Nanobody mutations and the helical surface of a bacterial target

The starting design is a nanobody that lies across a mostly helical surface of its target, a bacterial CXXX repeat peptide modification system protein.

Starting design: EVQLVESGGGLVQAGGSLRLSCVASGITNSKSVMAWYRQPPGNERDWVATILGKVAYLADSVKGRFTVSRDNAKNTLYLQMNSLEPEDTATYYCWDLGRNIWGQGTLVTVSS

Target, possibly a single domain: MRNQEDWKACRTCKKHGKKELVGQVTPEERDEIRFLYERKNGLLELSLTLNKLPEQELENSGLYHKLVHDISDISARFQRWWDEKSQTYRWKNVDGGSWEIDFDSCNIFLRQ

The predicted pose of the binder on its target:
Amino acid sequence: MRNQEDWKACRTCKKHGKKELVGQVTPEERDEIRFLYERKNGLLELSLTLNKLPEQELENSGLYHKLVHDISDISARFQRWWDEKSQTYRWKNVDGGSWEIDFDSCNIFLRQ
Amino acid sequence: EVQLVESGGGLVQAGGSLRLSCVASGITNSKSVMAWYRQPPGNERDWVATILGKVAYLADSVKGRFTVSRDNAKNTLYLQMNSLEPEDTATYYCWDLGRNIWGQGTLVTVSS
């Protein structure tokens, strides 16, 4: 369950940069984004498996077309959550920084 | 480290066309899931298109006018925008979903 924080915190696999607590969301909001995150990751994992197929088979697969559609939908919902909450809560933001959530505490951190 | 750089934006009259490019630097996976998003001035970021391999799914608002393609030899994702409307005015971003890497964006302004 903690892989989500590790995944978001390590974009380049170098040591963690400076991390600053900038806010918090409600448990209900946390549950929303955790569901989206887990589903997005599951669909991306499935895409890696399907990418082992020859490109021609992929183009003709109904399952592959549904996968692309579902990834599109879940990713849009995932990004919309971050956009909406950051506008609602107005968390501190800096150029080159990114926000991340701790699912256990519902805390929002800014990583630079 | 992978970076994404968008280009091809500019000022164009309604009815015109532009082709945006998103060039990936560093080591990339040619079968990664990629997307285009746009952020109209003063508004939230909206999904435009997602592509995996040669299979793309586009937002209803741009279907029939925009197409997505990629050139794996150049590590480049394209967005061909035709029949542009003032409502298409936005900063356009590319996104590598698996690596969670965004480009810096390229501004498209469509004048009436």

Residues are numbered sequentially along each chain, without an antibody numbering scheme. In the binder's CDR2 loop, L52 and V55 rest on target Y64 and V68, while T50 and Y57 hydrogen-bond to target S72 and H69, respectively. In CDR1, K31 hydrogen-bonds to target N51, and V33 lies against target L44 and I71. CDR3 places W95 on target S75 and L97 on target L44, and framework residues extend the interface. Every structure and outcome here is computed rather than measured.

Each mutant is compared with the reference, the best design so far, which is initially the starting design.

1. With L to I at position 52 and Y to W at position 57, the mutant ranks lower than the reference. Binder L52 covers target Y64 and V68 and forms a backbone hydrogen bond to Y64, while binder Y57 bonds to target H69. The mutant cannot be placed reliably, so any disruption of these contacts is an inference.

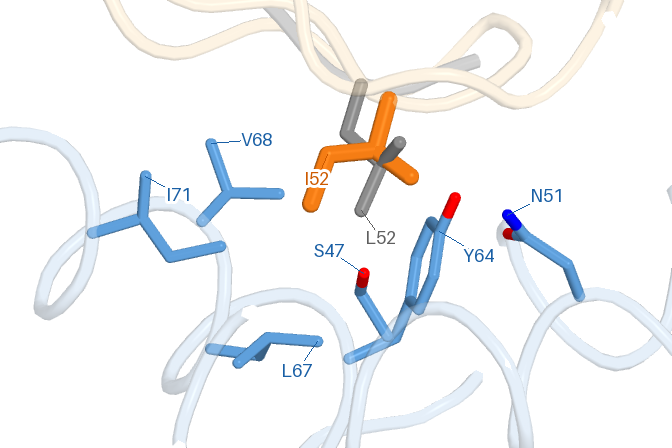
L to I at position 52, with the old side chain gray, the new one orange, and target residues, including Y64 and V68, blue. Dashes in these pictures mark polar contacts in a single prediction; the text follows the consensus of the predictions, so the two can differ.

2. Combining V to W at position 33 with Y to F at position 57 gives a mutant predicted to bind far more weakly. No dependable pose emerges. Tryptophan may be too large for valine's place against target L44 and I71, and phenylalanine lacks the hydroxyl that can bond to target H69.

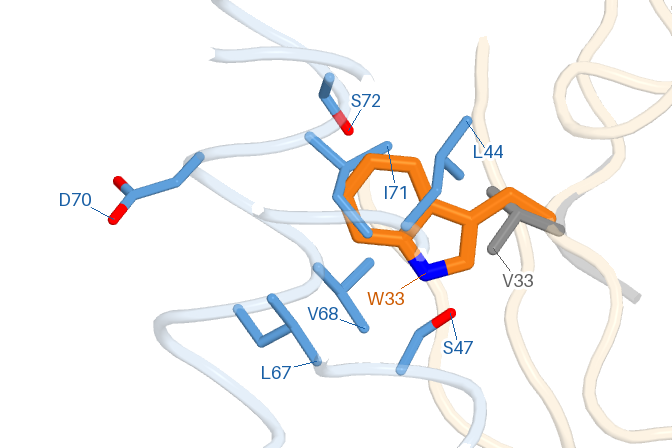
V to W at position 33, overlaid on the reference pose near target L44 and I71.

3. The mutant with K to Q at position 31 and Y to I at position 57 is less likely to bind, by the model. The original residues hydrogen-bond to target N51 and H69. Isoleucine has no polar side chain to offer H69, a plausible cost, but the new placement is uncertain.

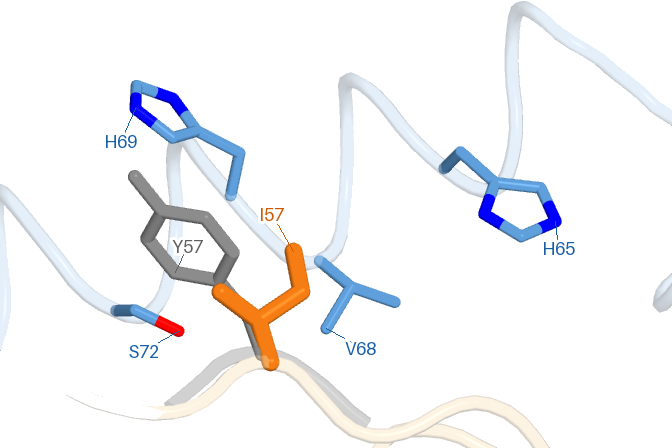
Y to I at position 57, overlaid on the reference pose near target H69 and S72.

4. Changing K to D at position 31 and K to V at position 54 leaves the ranking about the same. Binder D31 keeps the backbone hydrogen bond to target N51 but loses lysine's other contacts there. Valine, like lysine, rests on target E59. Neither positive charge appears essential, and the reference stands.

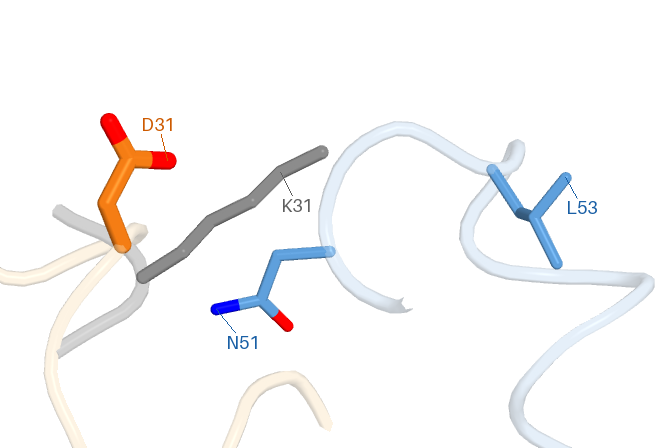
K to D at position 31, beside target N51 and L53.

5. K to Q at position 31, now paired with G to H at position 53, ranks lower. Binder Q31 retains only the backbone bond to target N51. Where glycine grazes target Y64, histidine bonds to target N51 and leans on N51 and L58. However, binder L52 and V55 both lose target V68, suggesting that the new contacts cost more valuable hydrophobic packing.

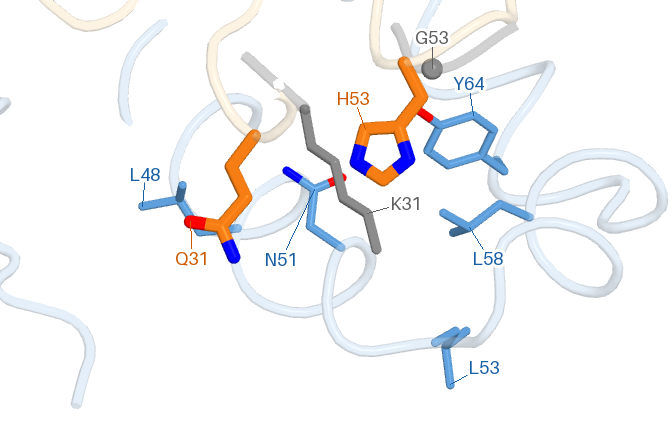
G to H at position 53 and K to Q at position 31, with target N51, L58 and Y64.

6. A mutant carrying G to M at position 53 and V to L at position 55 ranks far lower. Binder V55 sits among target E59, Y64, H65 and V68, while G53 only brushes target Y64. Enlarging both may crowd the loop, although there is no trustworthy pose to confirm this.

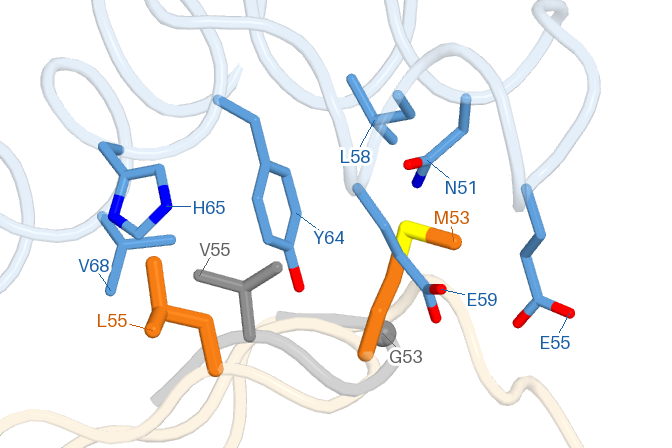
V to L at position 55 and G to M at position 53, near target E59, Y64, H65 and V68.

7. With T to R at position 50 and G to S at position 53, predicted binding is far weaker, and the mutant's position is unresolved. Threonine fits against target V68 and bonds to S72, where a long, charged arginine may not fit. Replacing glycine near target Y64 could also restrict the loop's backbone.

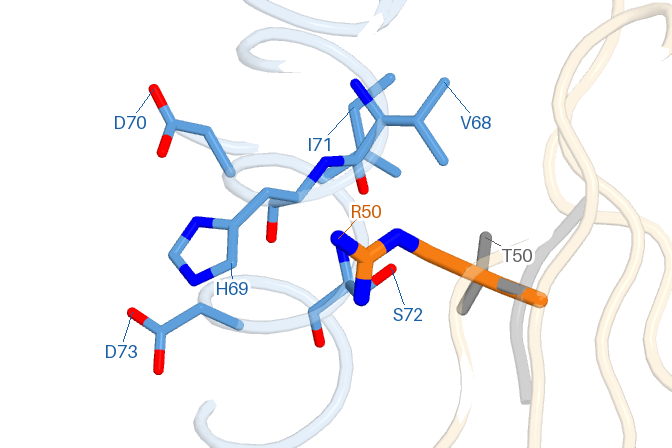
T to R at position 50, overlaid on the reference pose near target V68 and S72.

8. Mutating L to F at position 52 and L to V at position 97 makes binding less likely, by the model. The first leucine meets target Y64 and V68, and the second meets target L44. Both replacements are hydrophobic, so size and shape may matter, but their contacts cannot be assigned with confidence.

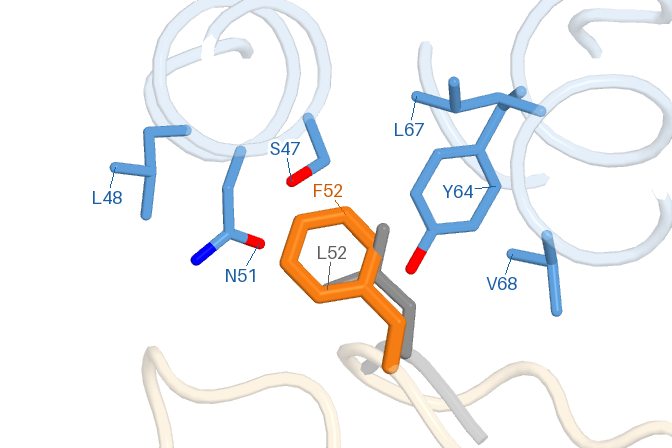
L to F at position 52, among target S47, Y64, L67 and V68.

9. Together, Y to E at position 57 and N to L at position 100 rank far lower. In the reference, binder Y57 bonds to target H69, and binder N100 hardly reaches target R11. With no reliable structure for the mutant, the contacts do not explain the drop.

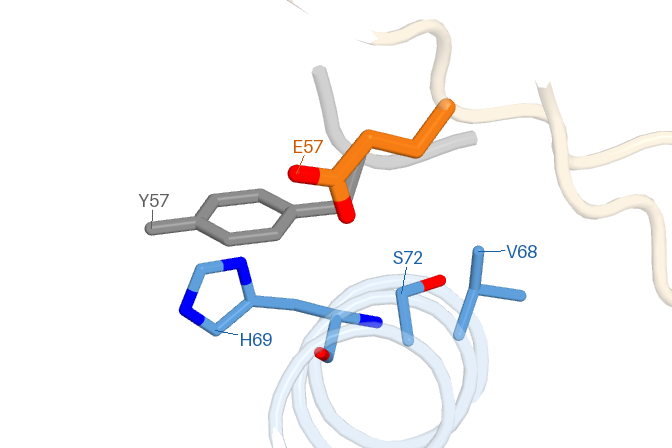
Y to E at position 57, with target V68, H69 and S72.

10. The mutant with N to S at position 29 and Y to D at position 57 is predicted to bind more tightly. Position 29 has no stable target contact before or after. Binder D57 preserves the packing and hydrogen bond with target H69 and adds a bond to target S72. Its short carboxylate may suit this polar site better than glutamate's longer reach, though neither mutation is tested alone. Both pass into the new reference.

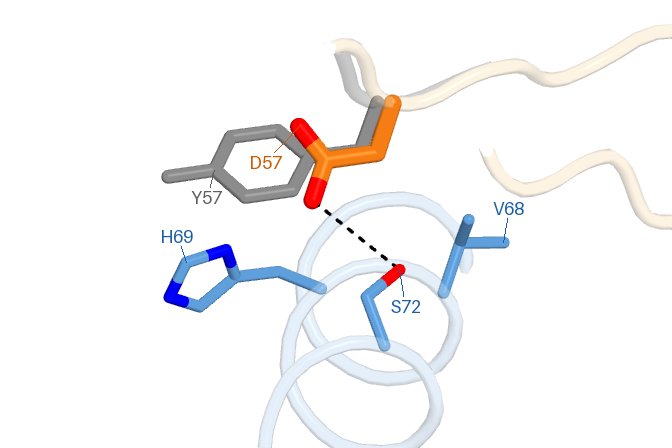
Y to D at position 57, with target V68, H69 and S72.

11. Introducing K to L at position 31 and K to T at position 54 lowers the ranking. Threonine turns packing on target E59 into a hydrogen bond, and binder L52 gains target S47. But leucine at 31 loses hold of target N51, and binder D57 loses its bond to target S72. These losses probably outweigh the gains.

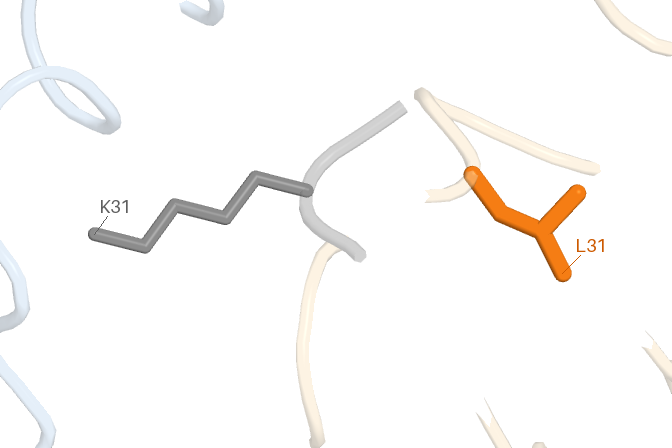
K to L at position 31, with the old binder overlaid on the new pose and no target residue near enough to draw.

12. With W to N at position 95 and N to Y at position 100, the mutant ranks about level with the reference. Position 95 gives up target S75, while position 100 goes from skimming target C10 and R11 to resting on F78. The pose shifts: binder K54 forms a salt bridge with target E59 as binder V55 leaves it, and binder L97 gains a backbone bond to target K40. The changes seem to cancel, and neither mutation is kept.

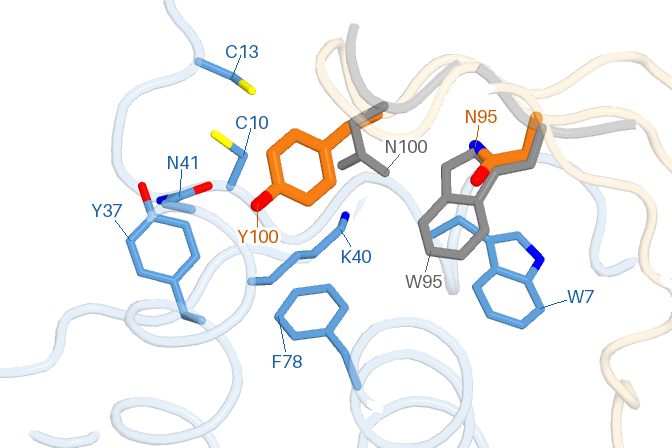
N to Y at position 100 and W to N at position 95, near target C10, K40 and F78.

13. V to A at position 33 with K to V at position 54 ranks higher. Alanine loses target I71 and scarcely meets L44, while binder V54 maintains the packing on target E59. Binder V55 leaves E59, but binder L52 and W95 gain target S47 and K40, respectively. Valine at 54 appears in mutant 4 without a gain, so the smaller residue at 33 may help the binder settle, though its effect is not isolated. This mutant becomes the reference.

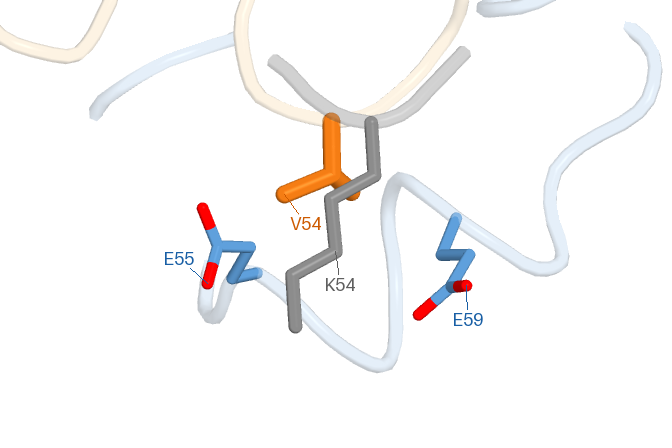
K to V at position 54, beside target E55 and E59.

14. After T to L at position 28 and L to I at position 97, predicted binding is essentially unchanged. Neither residue at 28 steadily engages the target. Binder I97 keeps target L44, reaches S75 and makes a backbone bond to K40. The added contacts bring no evident benefit, and the reference is retained.

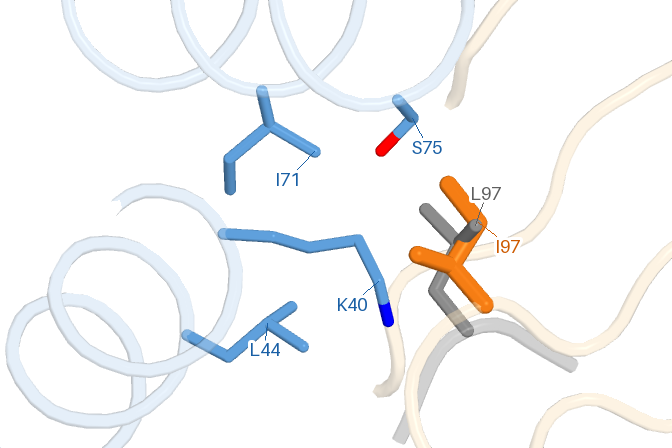
L to I at position 97, among target K40, L44, I71 and S75.

15. The mutant with G to N at position 53 and G to T at position 98 ranks much the same. Asparagine lies more fully against target Y64, while threonine, like glycine, only grazes target L44. In a shifted pose, binder E44 gains a salt bridge with target R80, but binder L52 loses its backbone bond to target Y64 and binder L97 leaves target L44. This apparently even trade is not carried forward.

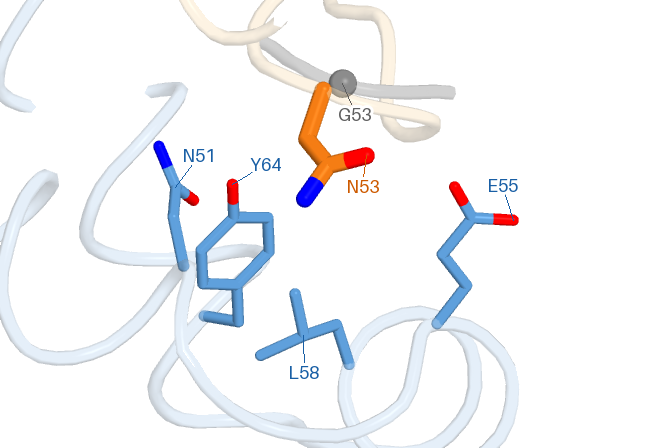
G to N at position 53, near target N51, L58 and Y64.

16. Pairing T to L at position 28 with G to T at position 98 leaves binding about as likely, by the model. Position 28 still has no lasting contact, and position 98 still just brushes target L44. Binder L97 again loses target L44, at little apparent cost. The reference stays.

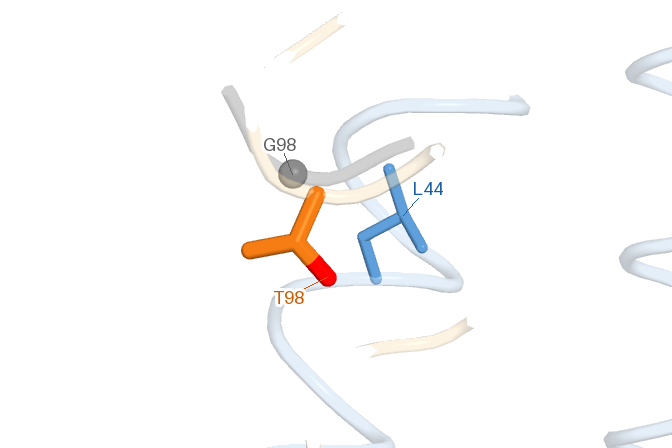
G to T at position 98, beside target L44.

The best design overall is mutant 13, which carries N to S at position 29, V to A at position 33, K to V at position 54 and Y to D at position 57. It ranks far higher than the start, and its interface is predicted with confidence.

Final design: EVQLVESGGGLVQAGGSLRLSCVASGITSSKSAMAWYRQPPGNERDWVATILGVVADLADSVKGRFTVSRDNAKNTLYLQMNSLEPEDTATYYCWDLGRNIWGQGTLVTVSS

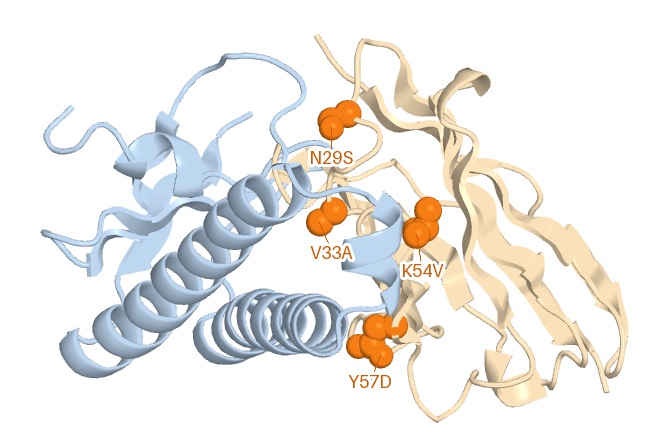
The whole final complex, with the target pale blue, the binder pale orange and the mutated side chains as orange spheres.

The predictions favor an interface centred on CDR2. Aliphatic L52 and V55 cover the hydrophobic patch around target Y64 and V68. Beside it, short polar side chains supply hydrogen bonds, from binder T50 to target S72 and from binder D57 to target H69 and S72. Position 31 seems to need a residue that maintains the backbone bond to target N51, as lysine and aspartate do, and a small alanine at 33 is favored together with valine at 54. The untested framework aromatics Y37, W47 and W102 rest on target A76, S72 and Q79, while CDR3 tolerates several substitutions.

The predictions argue against bulky residues at binder positions 33, 50 and 53, against reshaping L52 or V55, and against hydrophobic residues or glutamate at 57. Because every mutant carries paired mutations, these preferences are inferences. Overall, the model favors compact side chains that preserve the central packing, and extra contacts alone do not ensure tighter predicted binding.